User: The target is a Nocardia protein containing an MmyB-like transcription regulator ligand binding domain.

Target sequence: MARASSPRRDSRPTSTTLPSGKILRAYLDPLQTVLDGNEVLHRMMPCLDKADHNGMRWMLTQPPVTRVYGWRGELLDLVRNLRTVLARYRNDPRAQELVRTLRKDIAFRSAWDGTPMQVTYDWPRTTPMRLRIPGTRQPLALNLEINEYGACSEVLVVHGLYSTPAIVC

Starting minibinder, 73 residues: MSKKLKEFMYAEDKLQDELQEREDITDEEMKAEERAFYKANPDEAWEYYKQSGMEDLRNAKTFEELLDILDSY

Predicted structure:
Amino acid sequence: MARASSPRRDSRPTSTTLPSGKILRAYLDPLQTVLDGNEVLHRMMPCLDKADHNGMRWMLTQPPVTRVYGWRGELLDLVRNLRTVLARYRNDPRAQELVRTLRKDIAFRSAWDGTPMQVTYDWPRTTPMRLRIPGTRQPLALNLEINEYGACSEVLVVHGLYSTPAIVC
Amino acid sequence: MSKKLKEFMYAEDKLQDELQEREDITDEEMKAEERAFYKANPDEAWEYYKQSGMEDLRNAKTFEELLDILDSY
């Protein structure tokens, strides 16, 4: 478990959404279905049930509950990843149904159809994902690590380390 | 997708970036700014969210119902 080496510097009221020193843990299938997750996951991804427990669908609900900084860029990265997965699972009915339903969303169609901005925005994932969750005034920086769960390639384990950005006086 | 709808999507992105950079803005203040933006662009907001992946938004019967759903998230 990564240590929160840069705790909050002041005595501002404690956020009620995220405990200090905890990590995000989630178990996903390759199509981004959330199979299970800890309390931190559910606090960061509220309304997951309204997104059929799917990470891509949840991302498309911007701006409702959790504010993803640079949301359109993050969406493009997720769509690019989904295209890679779909090439592997092209004959899988689950993958086909997912794409069919995602195409009902205009933001997904725009990202999928390859606008000129999507083509030129292709950075590797080396920076933390920045989020603002309900009830917080400062963004969180979330560093994600994704691995296969044991020997099973059908389950991915996501660990997320989070901290607040440094306070600038 | 029409040019006006693309411009709406970019304008909404810009609004979100600006709101997220304001220190001490509350969730209620963010929702108020967003609601005002949608009210200023009603045809584009309607077209955009009626094509949302969220069933609640697609099924909204009126613009006011759509705004209420967005506020409830």

Where does the binder sit?

Reply: It spans loops and helices of the target, meeting hydrophobic Ile106 and basic residues including Arg67, Arg72 and Arg132. All structures and binding changes here are computed, with no measurement to confirm them.

User: Should the binder mutation Tyr10 to Asp be avoided?

Reply: No, it greatly boosts predicted binding, and this variant becomes the current lead. Tyr10 rests against target Met117, whereas Asp10 grazes target Arg72, whose positive charge probably suits an acid. Binder Met9 and Leu70 also gain packing against target Ile106 and Pro64, respectively.

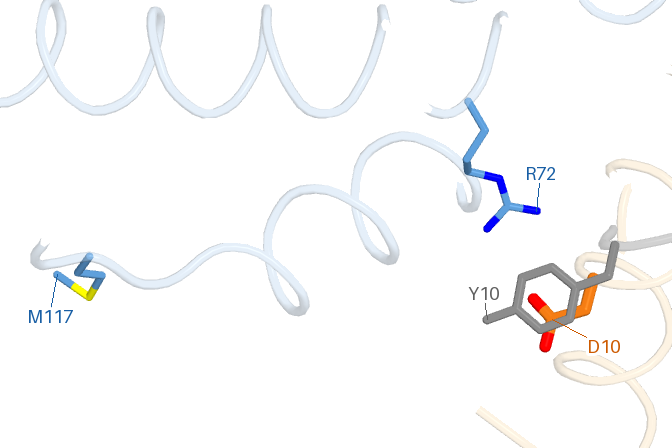
Tyr10 to Asp, with the old side chain gray, the new one orange, and target Arg72 and Met117 blue. In every panel, a dashed line is a polar contact in that particular model; the text goes by what most predictions agree on, which may be fewer bonds.

User: Might the Met9 to Phe variant bind more poorly?

Reply: Yes, much poorer binding is expected. Met9 lies against target Ile106, and its backbone hydrogen-bonds to target Arg72. The variant cannot be placed reliably; perhaps a rigid ring fails to fit where flexible methionine does.

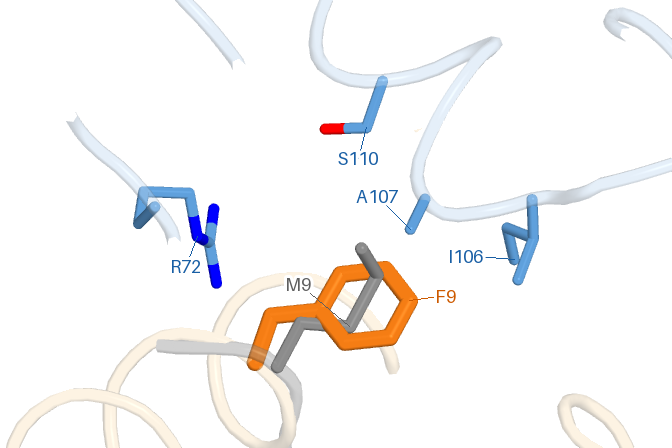
Met9 to Phe, overlaid on the earlier pose near target Arg72 and Ile106.

User: True or false: Tyr73 to Phe strengthens binding.

Reply: False; predicted binding gets weaker. Without its hydroxyl, the ring moves from target Lys50 to Pro63. Binder Met54 and Asp56 also lose their packing and salt bridge with that lysine, which may outweigh a new backbone hydrogen bond from binder Asp24 to target Arg137.

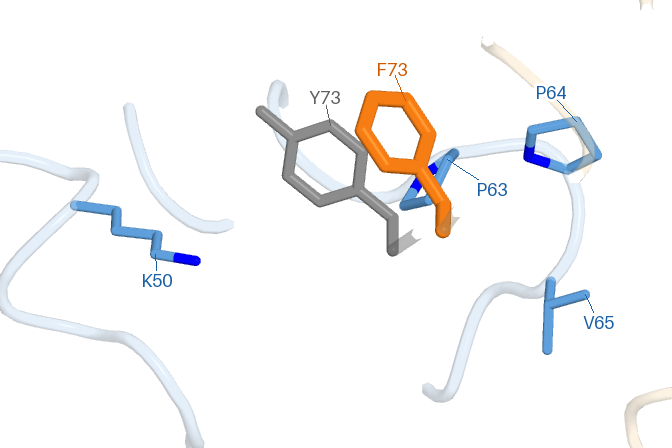
Tyr73 to Phe, with target Lys50 and Pro63.

User: What's the verdict on Leu5 to Arg?

Reply: Unfavourable, with far weaker predicted binding. Leu5 makes a hydrophobic contact with target Ile106, and a long, charged side chain is probably a poor substitute. No dependable pose emerges to check that.

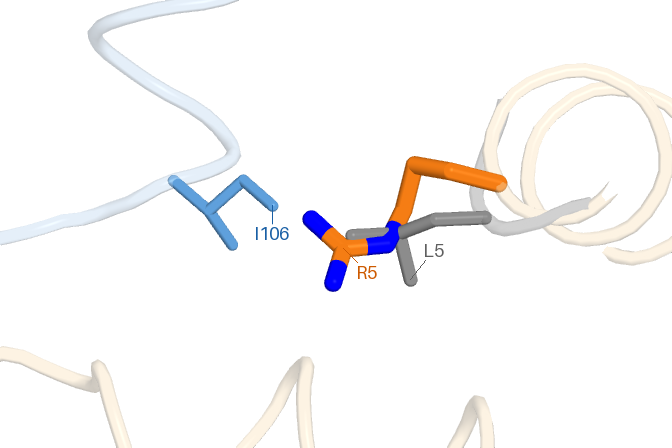
Leu5 to Arg, overlaid on the earlier pose beside target Ile106.

User: Is Gly53 to Tyr an upgrade over the current lead?

Reply: No, it's a large predicted downgrade. Gly53 sits in a binder loop, its backbone hydrogen-bonded to target Asp105. The variant's placement is uncertain, but a bulky ring may crowd this close approach.

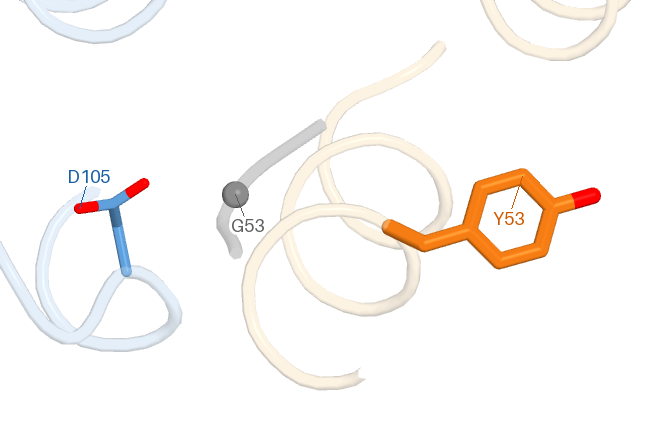
Gly53 to Tyr, overlaid on the earlier pose beside target Asp105.

User: Should Tyr48 to Trp together with Gln51 to Leu be avoided?

Reply: Yes, predicted binding drops sharply, with no reliable pose. Both original residues, in the binder's third helix, touch target Ile106. Gln51 also hydrogen-bonds to that residue, backbone to backbone, and to target Arg109. Tryptophan adds bulk and leucine removes a polar amide, so either could be responsible.

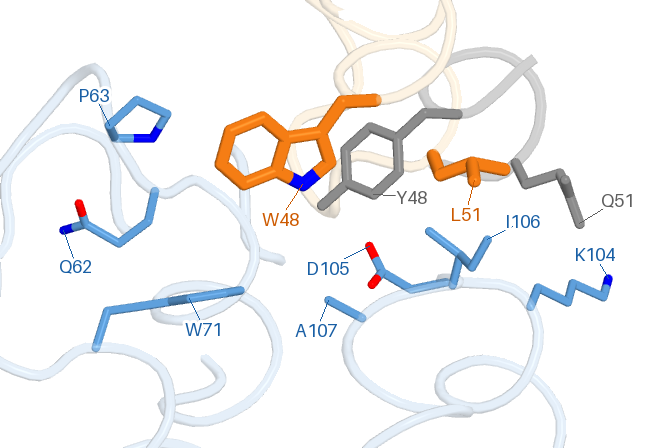
Tyr48 to Trp and Gln51 to Leu, with target Trp71, Ile106 and Ala107.

User: Might Ser52 to Thr plus Met54 to Asn bind more poorly?

Reply: No; binding is expected to be similar, so the current lead stays. Binder loop position 52 only brushes the target with either side chain. Asn54 gives up methionine's contact with target Lys50, but stays against target Thr61 and adds a hydrogen bond to its backbone.

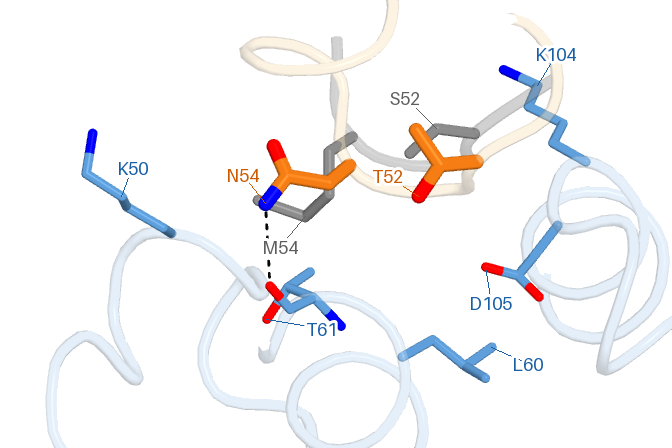
Ser52 to Thr and Met54 to Asn, with target Lys50, Thr61 and Asp105.

User: True or false: Met54 to Asn alone strengthens binding.

Reply: True, predicted binding improves, making this the current lead. The amide again hydrogen-bonds to the backbone of target Thr61, which methionine's side chain cannot do. Binder Gln16 also shifts from target Thr66 to Pro64 and Val65. The comparison suggests that Ser52 to Thr cancels this benefit in the paired variant.

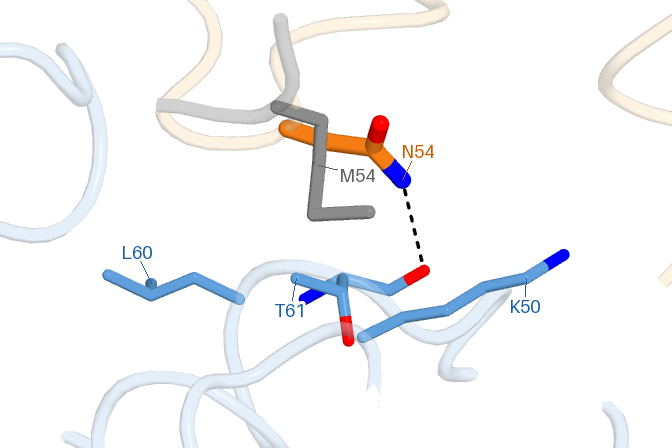
Met54 to Asn, with target Lys50, Leu60 and Thr61.

User: What's the verdict on Tyr48 to Ser?

Reply: Unfavourable, with much weaker binding expected. The tyrosine leans on target Ile106, which little serine hardly reaches, so lost packing is the likely cost. The backbone hydrogen bond from binder Ile25 to target Arg132 also disappears.

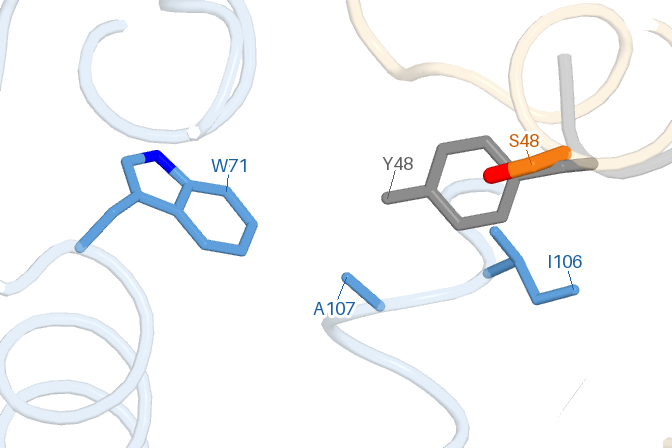
Tyr48 to Ser, with target Trp71, Ile106 and Ala107.

User: Is Asp27 to Gly an upgrade over the current lead?

Reply: No, it's a steep downgrade in predicted binding. Asp27, in the binder's second helix, forms a salt bridge with target Arg132 and a hydrogen bond to the backbone of target Gly135. Glycine keeps neither, and may also loosen the helix.

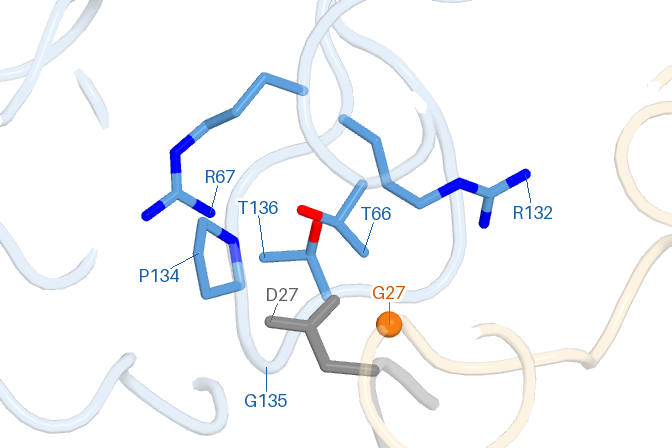
Asp27 to Gly, with target Arg132 and Gly135.

User: Should Asp13 to Gln with Gln51 to Ile be avoided?

Reply: Yes, computed binding falls heavily, and the binder has no trustworthy placement. One mutation removes a negative charge beside target Arg72; the other removes the glutamine that hydrogen-bonds to target Arg109. Both losses could matter, and this variant cannot separate them.

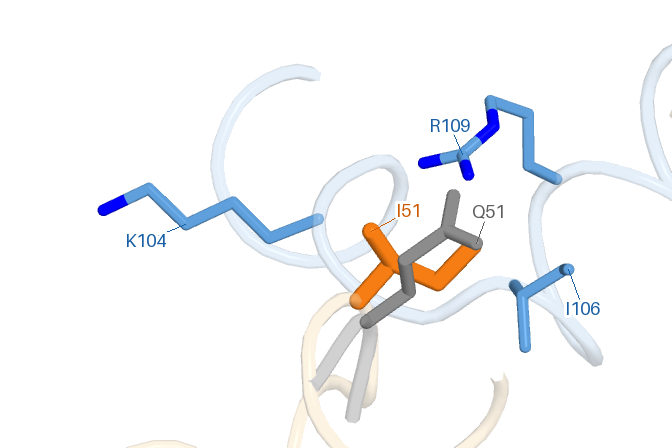
Gln51 to Ile, overlaid on the earlier pose near target Ile106 and Arg109.

User: With Asn54 now in place, might Tyr73 to Phe bind more poorly?

Reply: Yes, poorer binding is expected here too. Tyr73 now rests on target Pro63; phenylalanine keeps that contact and adds target Thr66. Packing grows elsewhere as well, although binder Ile25 loses its backbone hydrogen bond to target Arg132. The contacts don't clearly explain the decline.

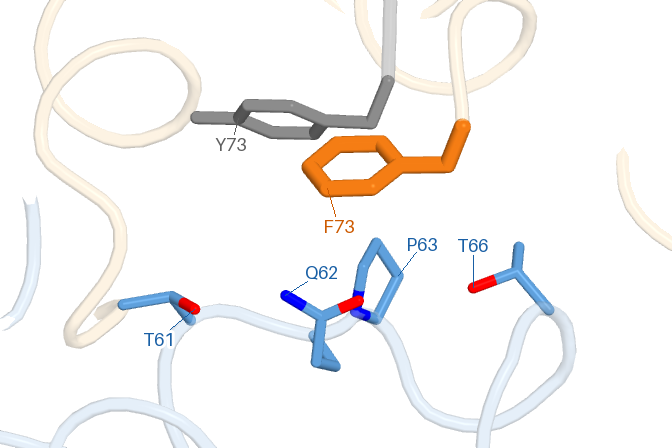
Tyr73 to Phe, with target Pro63 and Thr66.

User: True or false: Gly53 to Arg strengthens binding.

Reply: False; modelled binding gets far weaker. Arginine keeps the backbone hydrogen bond to target Asp105 and adds packing against target Leu60, Lys104 and Asp105, so contacts alone don't account for it. Since tyrosine also fares badly, the loop may need glycine's small size or backbone freedom.

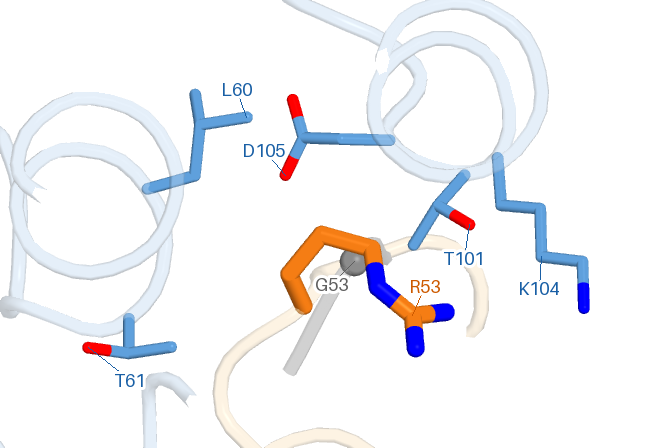
Gly53 to Arg, with target Leu60, Lys104 and Asp105.

User: What's the verdict on Asn54 to Ser?

Reply: Unfavourable, with weaker predicted binding. Serine only skims target Leu60 and Thr61, losing asparagine's packing and hydrogen bond with the latter. Although polar, it is probably too short to reach that backbone.

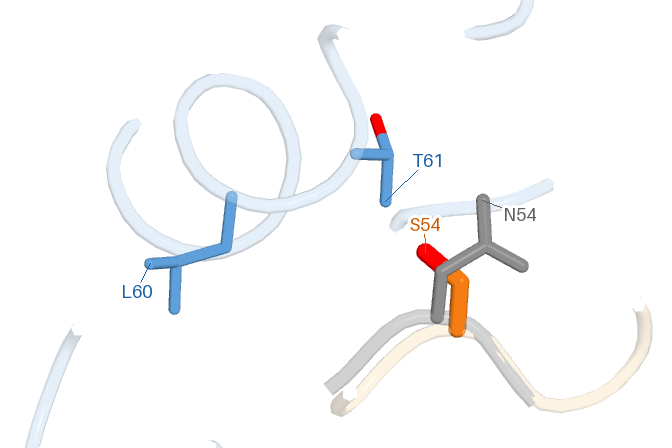
Asn54 to Ser, with target Leu60 and Thr61.

User: Is Leu5 to Val plus Asp27 to Glu an upgrade over the current lead?

Reply: No, it's a predicted downgrade. The shorter Val5 scarcely reaches target Ile106, while Glu27 keeps the hydrogen bond to target Gly135 but loses the salt bridge with target Arg132. The binder shifts, gaining backbone hydrogen bonds to target Arg137 as its own Met9 leaves target Ile106. Neither mutation can be singled out.

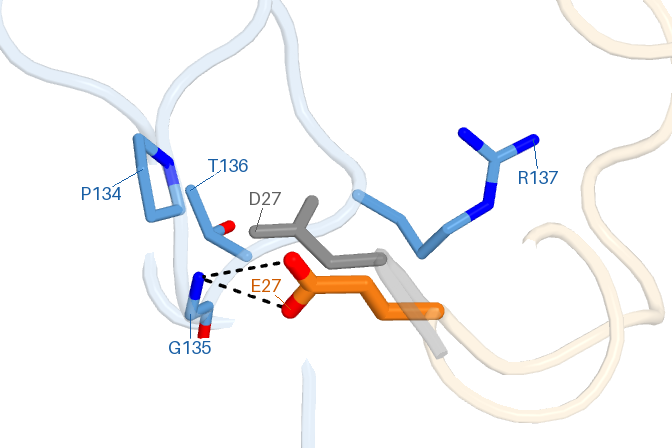
Asp27 to Glu, with the old binder overlaid on the new pose near target Gly135 and Arg137.

User: Should Leu5 to Trp be avoided?

Reply: Yes, predicted binding drops a long way, and no convincing pose emerges. Tryptophan is hydrophobic but much larger than leucine, suggesting that the contact with target Ile106 depends on size as well as chemistry.

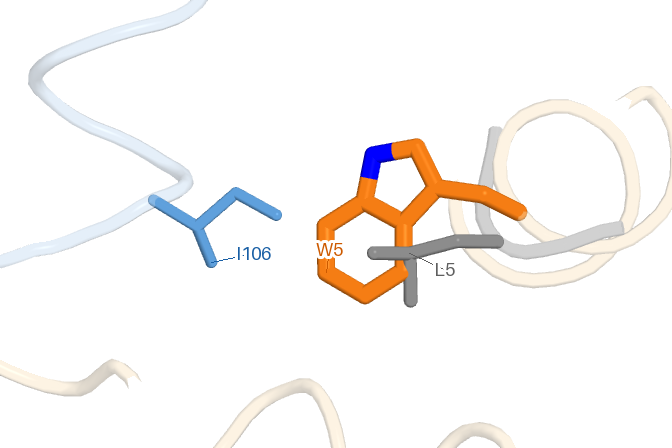
Leu5 to Trp, overlaid on the earlier pose beside target Ile106.

User: Might Met30 to Glu with Glu34 to Leu bind more poorly?

Reply: No; it is predicted to bind better and becomes the current lead. In the binder's second helix, Met30 lies against target Val65, Thr66, Tyr69 and Arg132. Glu30 keeps the valine contact and forms salt bridges with target Arg132 and Arg137, while Leu34 touches target Val65 more lightly than Glu34 does. The pose shifts, and binder Glu12 pairs with target Arg67. Better charge matching plausibly helps, though neither mutation is tested alone.

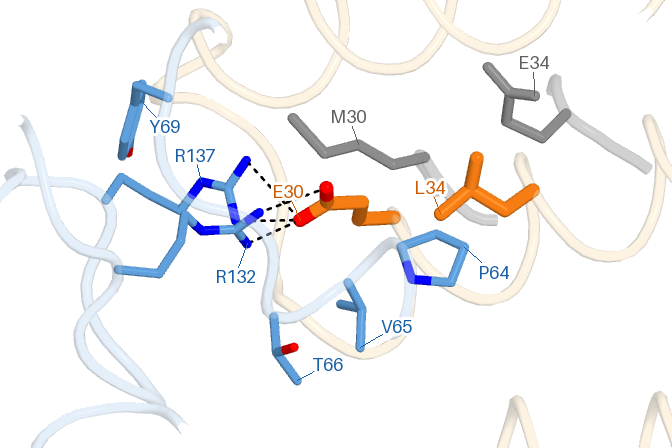
Met30 to Glu and Glu34 to Leu, with target Val65, Arg132 and Arg137.

User: True or false: Met9 to Gln strengthens binding.

Reply: False; predicted binding is essentially unchanged, so Met9 stays. Glutamine trades packing against target Ile106 for hydrogen bonds to target Arg72 and Ser110, while binder Asp10 loses its salt bridge with that arginine. Gains and losses appear to balance.

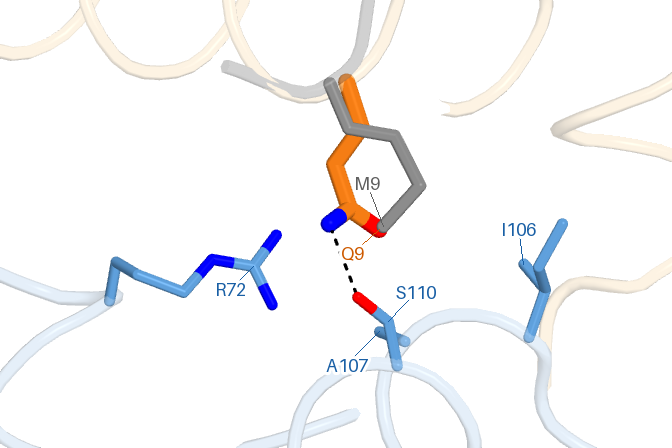
Met9 to Gln, with target Arg72, Ile106 and Ser110.

User: Which design ranks best overall?

Reply: The variant combining Tyr10 to Asp, Met30 to Glu, Glu34 to Leu and Met54 to Asn. It is predicted to bind far better than the start, with a confidently modelled interface.

Its sequence: MSKKLKEFMDAEDKLQDELQEREDITDEEEKAELRAFYKANPDEAWEYYKQSGNEDLRNAKTFEELLDILDSY

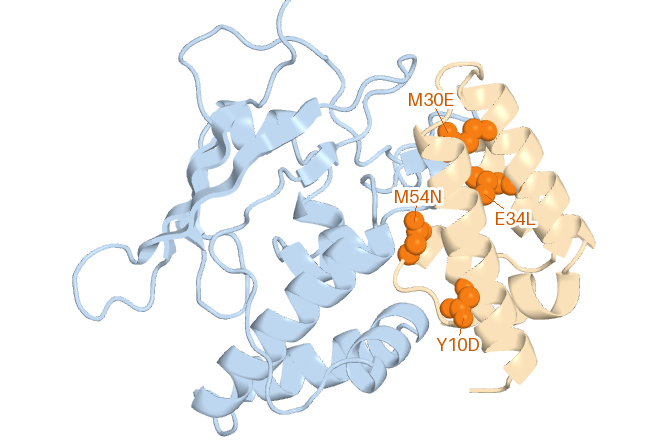
The whole final complex, with the target pale blue, the binder pale orange and side chains that differ from the start as orange spheres.

User: What does this target want from a binder?

Reply: The predictions favor acids facing its arginines: binder Asp10 by target Arg72, and binder Asp27 and Glu30 by target Arg132 and Arg137. The support for Glu30 comes only in combination with Leu34.

Around target Ile106, they favor well-sized packing from binder Leu5 and Tyr48. Position 9 accepts flexible methionine or glutamine, but not phenylalanine. Binder Gln51 hydrogen-bonds here too and seems worth keeping, though it is only ever changed alongside another residue. In the binder's loops, the preferences are glycine at 53, asparagine at 54 to reach the backbone of target Thr61, and tyrosine over phenylalanine at 73.

The changes to avoid are arginine or tryptophan at 5, large side chains at 53, stripping the acid from 27, and shrinking 48 or 54 to serine. Extra contacts alone do not ensure better predicted binding.